Scientist: Our target is UPF0758 protein NE1464 from Nitrosomonas europaea. The surface the binder covers is built mostly from helices: a greasy strip of leucine, isoleucine, valine, phenylalanine, methionine and alanine, edged by charged arginines, lysines and glutamates. The binder is a 90-residue helical minibinder.
Target sequence: MAISDWPEAERPREKLIEKGAAALSDAELLAIFLRTGITGVSAVELARKLLTHFGSLTKLCAASLHEFSELPGMGPAKFAQLQAVMEMAKRALAEELKNGDIMDSPQSVRNYLCLSLKGKPYEVFVGIFLDARHRTIVTEELFNGTLTQASVYPREVVKRALYHNAAAMIFAHNHPSGIAEPSTADEILTQSLKQALALVDVKVLDHFVIGSSEVVSFAERGLI
Starting binder sequence: DSIKKLISLFGKLYVLMNKDIDLIFIFMAIFFEVVDDTESNDIEEIYEKLLEEFKKLAKKYPEKGIILIDVAEKNKELVKEIIREYLKLR

Predicted starting complex, target first:
């Protein structure tokens, strides 16, 4: 008798079909695409080990094939599966950002920014322009290269906000070093931008710093 | 490379599914299961097994299963191309 017939309603694949991907934990979603475990380790258990090893699903998907393949049962085919799944997730989040639906879910904003900015070898400074209902109008790269206070000019950011008729903005940038802790320069720049945009009635809602292992919110830290 | 091509092909299928993330994830979950469980490299055989799985799905989940059957039948050559590219990685 197949013991696998026990708790069918609890199986990740059935949950995906009945309730959609949003109902799954990261481990459950990953287990669907891992499918089978390895000797002595179930697929869900293997998924948990992978997430613990890399720290998060986003970090797992940023890993190189070499890093991924060092783990038991991991190879090029499973790497390709996961890369394809994450790209579809990225495209779905990008569509939500363009349509403005994502602002009711701060976690979706974090996930999109992490997928888009993590792993870049240079700093990218991004502005998300929002309408009066905080729906996304557009996302723009405002600067790339070595980021300094002199590299992002408040005047130019104000011009872009007025061009888009924005009512609010969210900023994000990555640190190629992998350290997500905001620098003093980041704080000064953010306050400068906030002050300049306030003069034209554009509210800065948050600033996210994208590291290799974490995402830091200025709002959650009380820095904005 | 083969991973980038595979991603591009799934992206086309995603658009054909009206950008429904749940449908493309269900498709991918069943697709990888069928291909990984089929020892043969016969693309037509794998396609027919995939279609059989969607028919089984439609018995339990008619709305989603019927959509997946329709997409797979109307886009048979795209699905076969996805199979071909994934087999290079298997």
């Amino acid at each position: 008798m197949a013991i696998s017939d026990w708790p069918e309603a609890e199986r990740p694949r059935e949950k995906l079909i009945e309730k959609g991907a949003a109902a799954l934990s990261d481990a459950e979603l990953l287990a669907i695409f891992l499918r089978t475990g390895i000797t002595g380790v179930s697929a869900v258990e293997l998924a948990r080990k992978l997430l613990t090893h890399f720290g998060s699903l986003t970090k797992l998907c940023a890993a190189s094939l070499h890093e991924f393949s060092e783990l038991p049962g991991m190879g090029p085919a499973k790497f390709a599966q996961l890369q394809a799944v994450m790209e579809m997730a990225k495209r779905a989040l990008a569509e939500e950002l363009k349509n403005g639906d994502i602002m009711d879910s701060p976690q979706s904003v974090r996930n999109y920014l992490c997928l888009s900015l993590k792993g870049k070898p240079y700093e990218v400074f991004v502005g998300i322009f929002l309408d009066a209902r905080h729906r996304t109008i557009v996302t723009e790269e405002l600067f790339n290269g070595t980021l300094t206070q002199a590299s992002v000019y408040p005047r130019e950011v104000v011009k872009r906000a007025l061009y888009h008729n924005a009512a609010a903005m969210i900023f994000a940038h990555n640190h190629p070093s992998g350290i997500a802790e905001p620098s003093t320069a980041d704080e000064i720049l953010t306050q400068s931008l906030k002050q300049a945009l306030a003069l034209v009635d554009v509210k800065v809602l948050d600033h996210f710093v994208i590291g290799s292992s974490e995402v830091v919110s200025f709002a959650e830290r009380g820095l904005i | 490379d083969s991973i980038k091509k595979l991603i591009s092909l799934f992206g086309k299928l995603y658009v054909l599914m009206n950008k429904d993330i749940d449908l493309i994830f269900i498709f991918m979950a069943i697709f990888f299961e069928v291909v990984d469980d089929t020892e043969s490299n016969d693309i037509e055989e794998i396609y027919e097994k995939l279609l059989e799985e969607f028919k089984k799905l439609a018995k339990k989940y008619p709305e989603k299963g019927i959509i997946l059957i329709d997409v797979a039948e109307k886009n048979k050559e795209l699905v076969k191309e996805i199979i071909r590219e994934y087999l290079k990685l298997r």
How does the starting design sit on that surface?

Colleague: Two binder helices do most of the work. Helix 1 lays I3, I7, F10 and Y14 along the target's stretch from F79 to R91. Helix 2 sends F25, I26, M28, A29 and F32 toward the target's L16, I17, F33 and V85, then finishes with three acids, E33, D36 and D37, facing the target's R13 and R35. At the edges, the binder's Y61 and K64 meet the target's I17, and its Y86 meets the target's A77 and Q81. Keep one caution in mind: the structures, and every effect on binding we discuss, come out of a prediction model, not a laboratory test.

Scientist: Start with the acids. What does D36→W do, near the end of helix 2?

Colleague: This mutant is a poorer predicted binder, so the starting design remains the template. D36 forms a salt bridge with the target's R35 and a hydrogen bond to its Q81. W36 has neither and lies against the target's K78 instead. The neighbours shift too: M28 and A29 both lose the target's F33. A likely reason is that tryptophan has no charge to offer an arginine.

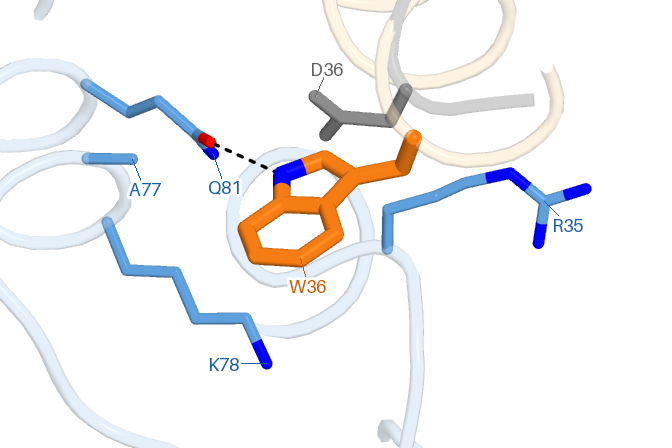
Close-up of D36→W, with the old side chain in gray, the new one in orange and the target's R35, A77, K78 and Q81 in blue. Here and below, any dashes link polar atoms that lie close in one sampled model; a bond that most other predictions lack is treated as absent in the text.

Scientist: Now a double mutant on the same helix, M28→Y + E33→M. One position is greasy, the other charged.

Colleague: It underperforms the template in silico by a wide margin. In the template, M28 fills a spot between the target's F33, A84 and V85, while E33 pairs with R13 and rests on R35. For the mutant, the model finds no placement it trusts, so there are no new contacts to read. The pair swaps a flexible side chain for a bulky ring and also removes a negative charge. Either could hurt, and this mutant can't say which.

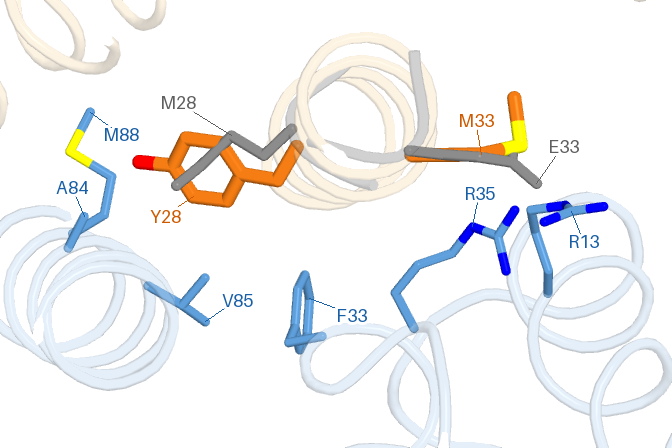
Close-up of M28→Y + E33→M, with the target's R13, F33, R35, A84, V85 and M88.

Scientist: F32→T, one turn before D36?

Colleague: A poorer predicted binder again, and the template stands. F32 lies against the target's F33 and Q81. T32 keeps a link to Q81, now a hydrogen bond, and touches R35, but it loses F33. On helix 1, F10 also lets go of the target's M88. Threonine is small and partly polar, so it probably can't replace the greasy area that a phenylalanine shares with another phenylalanine.

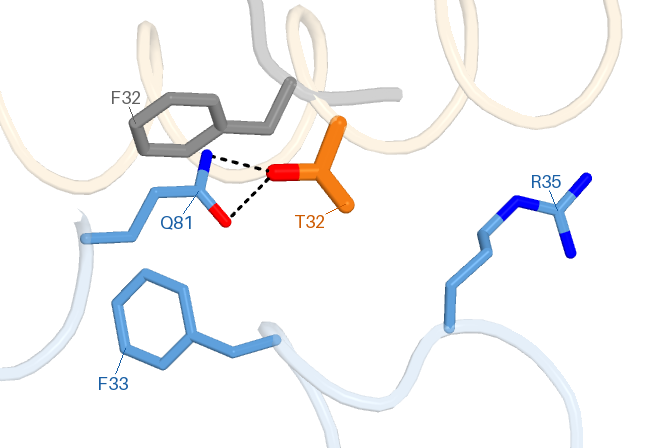
Close-up of F32→T, with the target's F33, R35 and Q81.

Scientist: And F25→L, which trades one greasy side chain for a smaller one in the middle of helix 2?

Colleague: That mutant outperforms the template in silico and becomes the new template. The contacts don't explain why: F25 touches the target's L16, A21, L29 and V85, and L25 keeps only L16 and V85. Perhaps the smaller leucine simply fits with less crowding, but that is a guess. A longer contact list is not automatically a better interface.

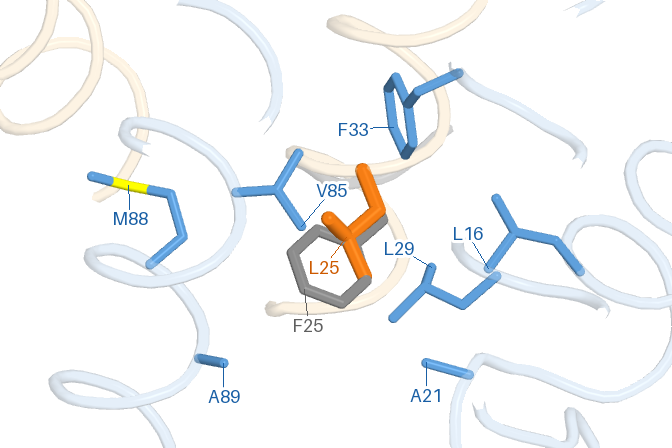
Close-up of F25→L, with the target's L16, A21, L29, F33, V85, M88 and A89.

Scientist: With L25 in place, try Y61→W, in the loop before helix 4.

Colleague: The two are about level as predicted binders, so the template doesn't change. Y61 rests on the target's I17 and E18 and hydrogen-bonds to E18. W61 gives up that hydrogen bond but still covers I17 and E18, and it reaches E14 as well. The extra aromatic surface may roughly pay for the lost polar contact.

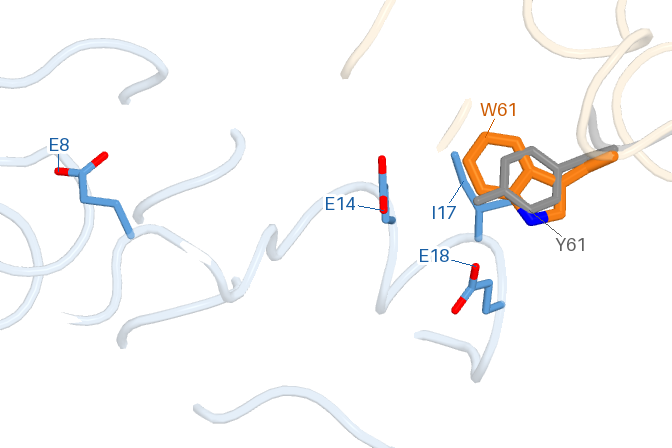
Close-up of Y61→W, with the target's E8, E14, I17 and E18.

Scientist: Back to position 28, this time alone: M28→R.

Colleague: It is a far poorer predicted binder, and the template is kept. M28 sits against the target's F33, A84 and V85, all greasy. With R28 the model again has no dependable placement for the binder. Burying a positive charge among greasy side chains is costly, which is the probable cause. Here a single mutation at position 28 is enough to upset the prediction.

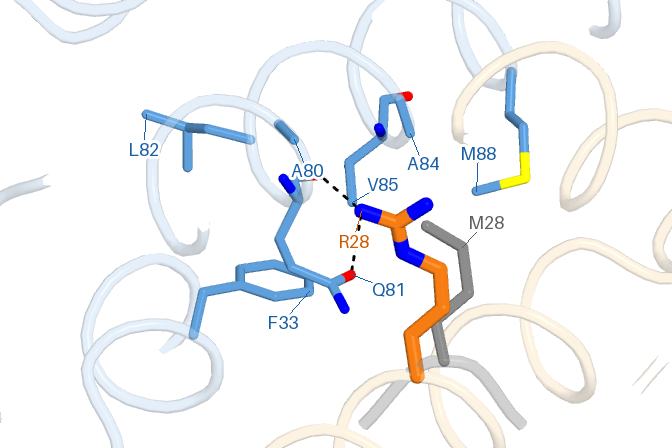
Close-up of M28→R, with the target's F33, A80, Q81, L82, A84, V85 and M88.

Scientist: Next, two greasy-for-greasy swaps together: F10→V on helix 1 and A29→L on helix 2.

Colleague: In silico, this double mutant underperforms the template, which carries on. F10 has only a loose hold on the target's A84 and M88, and V10 keeps M88. A29 lies on the target's F33, whereas L29 turns to R13 and I32. So one mutation shrinks a side chain and the other enlarges one where the helix runs close to the target. Poor fit is a fair suspicion, but the blame can't be divided between them.

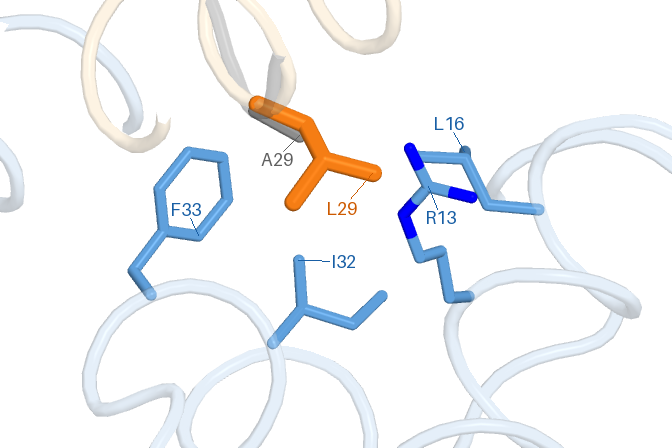
Close-up of A29→L, from the mutant that also carries F10→V, with the target's R13, L16, I32 and F33.

Scientist: Y86→V, on helix 5?

Colleague: The template holds, because V86 makes a poorer predicted binder. Y86 lies over the target's A77 and Q81 and hydrogen-bonds to Q81. V86 has no lasting contact with the target at all. Valine lacks both the ring and the hydroxyl, so it presumably can neither reach as far nor make the polar link.

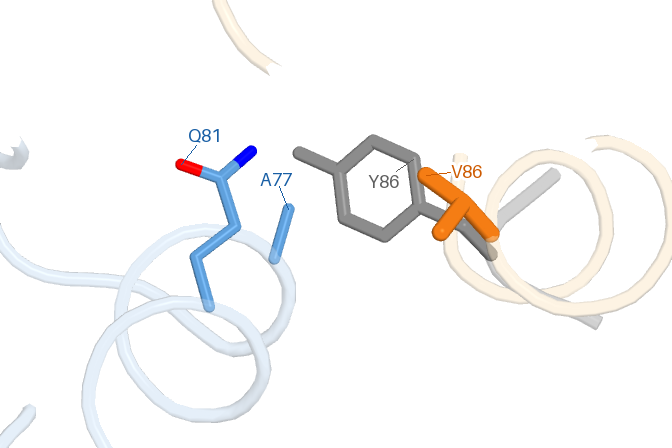
Close-up of Y86→V, with the target's A77 and Q81.

Scientist: Then R90→S, at the very end of the chain.

Colleague: No real difference is predicted, and the template stays as it is. R90 only grazes the target's A77, and S90 does the same. Where a side chain contributes so little, even losing a full charge seems to matter little.

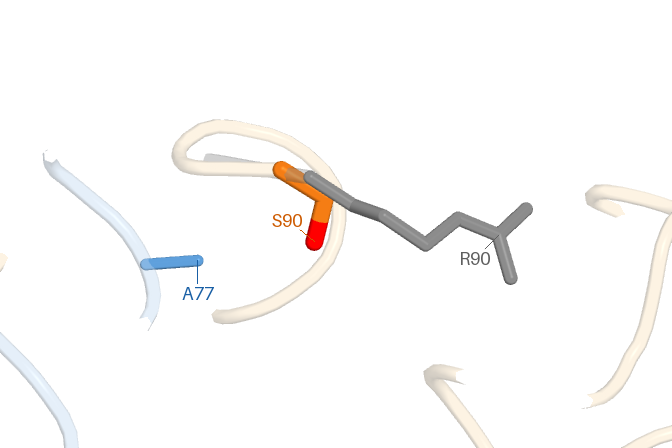
Close-up of R90→S, with the target's A77.

Scientist: Its neighbour, L89→F, on helix 5?

Colleague: This one is a better predicted binder, and it becomes the template. L89 makes only light contact with the target's P76, A77 and A80. F89 settles firmly against all three. Those residues are small or flat, so a larger aromatic side chain plausibly covers them better than leucine does.

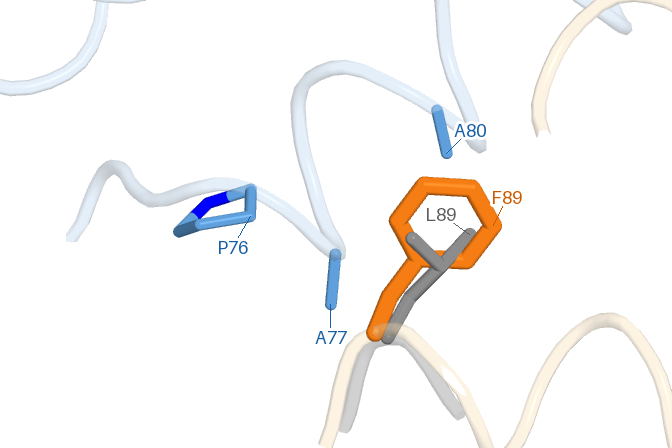
Close-up of L89→F, with the target's P76, A77 and A80.

Scientist: On this template, what about D36→S? It is small and polar, quite unlike tryptophan.

Colleague: Still a poorer predicted binder, so the template is unchanged. D36 now forms its salt bridge with the target's K78, plus the hydrogen bond to Q81. S36 manages one hydrogen bond, to R35. Serine is polar but uncharged, and that fits what we saw with tryptophan: neither replacement can form a salt bridge with the basic residues here.

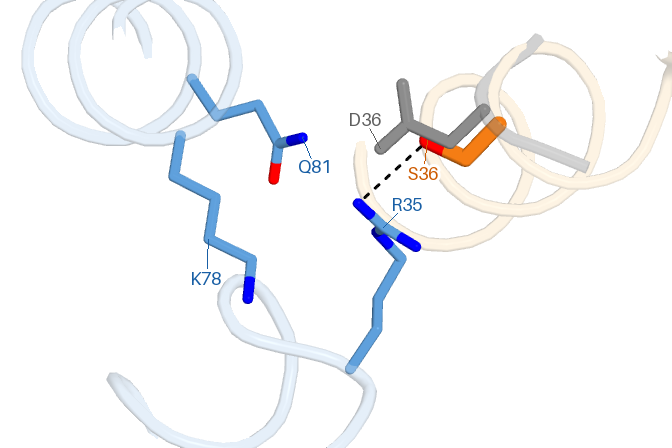
Close-up of D36→S, with the target's R35, K78 and Q81.

Scientist: And the acids on either side of it, E33→V + D37→E?

Colleague: Together they underperform the template in silico, and it stays in place. E33 pairs with the target's R13 and rests on R35, while V33 keeps only the contact with R35. D37 has a salt bridge with R35, but the longer E37 has no steady contact. D36 picks up R35, which evidently doesn't make up the difference. Losing charge pairs is the likely reason, though the two mutations can't be separated.

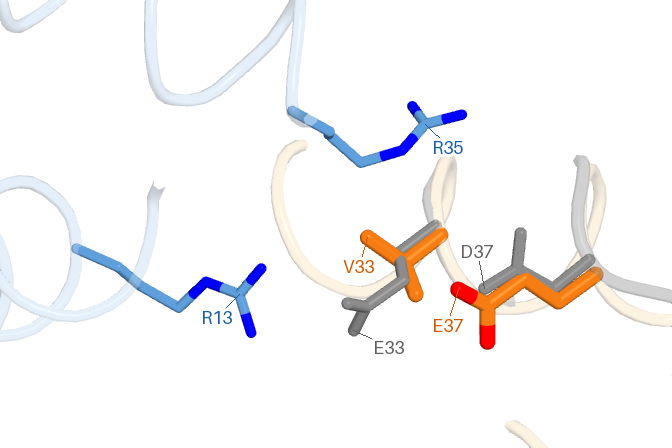
Close-up of E33→V + D37→E, with the target's R13 and R35.

Scientist: Position 25 again: L25→K.

Colleague: A much poorer predicted binder, so L25 remains in the template. L25 rests on the target's L16, and K25 touches A21 instead. Further off, M28 loses the target's F33 and I3 loses Q83. Lysine's charge is a poor match for such a greasy neighbourhood, which probably accounts for much of the drop.

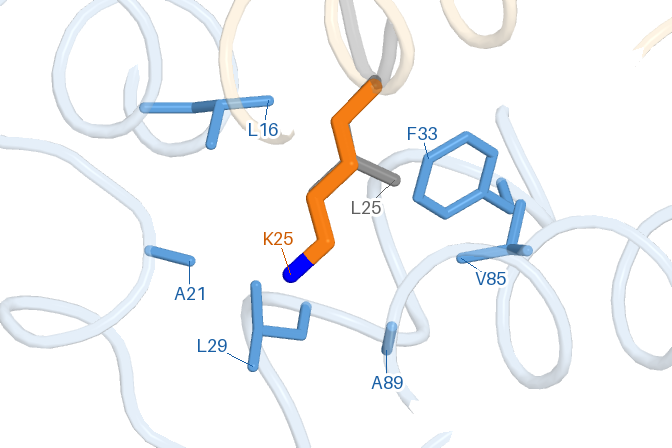
Close-up of L25→K, with the target's L16, A21, L29, F33, V85 and A89.

Scientist: I3→L, near the start of helix 1?

Colleague: It comes out about equal to the template as a predicted binder, and the template is retained. I3 touches the target's F79, A80 and Q83, and L3 keeps A80 and Q83. The two side chains have the same size and greasiness, so a near tie is unsurprising.

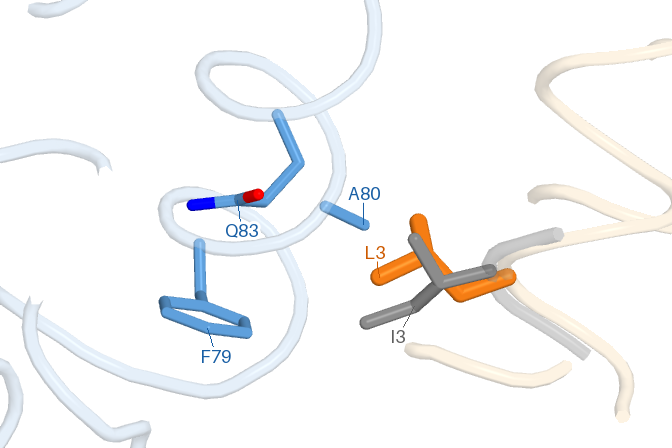
Close-up of I3→L, with the target's F79, A80 and Q83.

Scientist: Now S8→E on helix 1 together with L57→F on helix 3.

Colleague: The pair outperforms the template in silico and replaces it. Neither S8 nor E8 has a steady contact with the target. L57 just brushes the target's I17, and F57 packs against it properly, while K64 loses its own contacts with I17. The larger ring covering I17 is the visible gain, but the mutations came together, so E8 may also play a part.

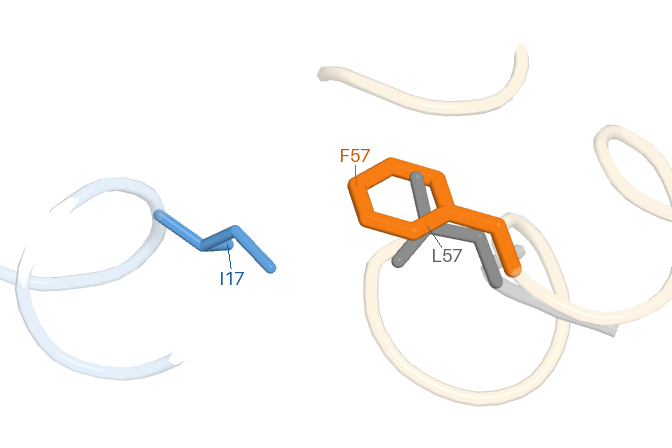
Close-up of L57→F, from the mutant that also carries S8→E, with the target's I17.

Scientist: So which design stands at the end, and how does it compare with the start?

Colleague: That last mutant is the best of all, and a far better predicted binder than the starting design. It carries F25→L, L89→F, S8→E and L57→F, and the model places it with confidence.
Final binder sequence: DSIKKLIELFGKLYVLMNKDIDLILIFMAIFFEVVDDTESNDIEEIYEKLLEEFKKFAKKYPEKGIILIDVAEKNKELVKEIIREYLKFR

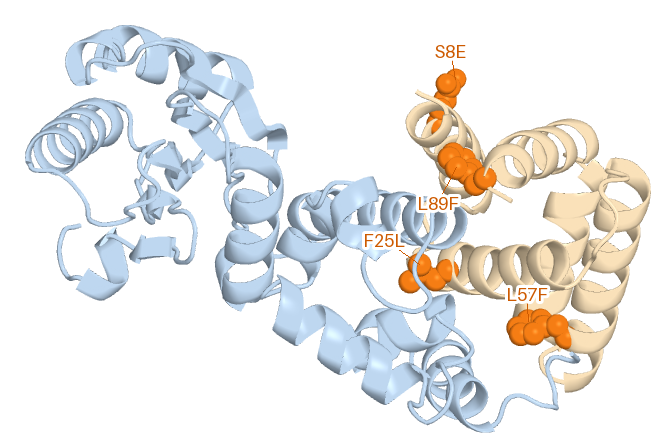
The whole final complex, with the target in pale blue, the binder in pale orange and the side chains that differ from the start as orange spheres.

Scientist: What, then, does this target want from a binder?

Colleague: The predictions favor a greasy centre, an acidic end to helix 2 and aromatic side chains at the edges.

In the centre, position 28 wants an uncharged, flexible side chain such as methionine: arginine fails there alone, and tyrosine fails alongside a second mutation. Position 25 favors leucine over phenylalanine and strongly disfavors lysine. Position 32 prefers phenylalanine to threonine, against the target's F33. Keeping F10 and A29 looks sensible, though those two were only changed together.

For the target's R13, R35 and K78, keep acids. D36 is the clearest case, since both tryptophan and serine are predicted to be worse. E33 and D37 point the same way, but only from mutants with two mutations.

At the edges, Y86 offers a ring and a hydrogen bond that valine can't replace, and F89 covers P76, A77 and A80 better than leucine. F57 on I17 looks useful, with the doubt that S8→E came along with it.

Some positions are tolerant: tyrosine or tryptophan at 61, isoleucine or leucine at 3, arginine or serine at 90. What to avoid is a positive charge in the greasy centre, the loss of an acid facing the arginines, and the assumption that a bigger side chain always helps. Size is favored at 89, but not at 25.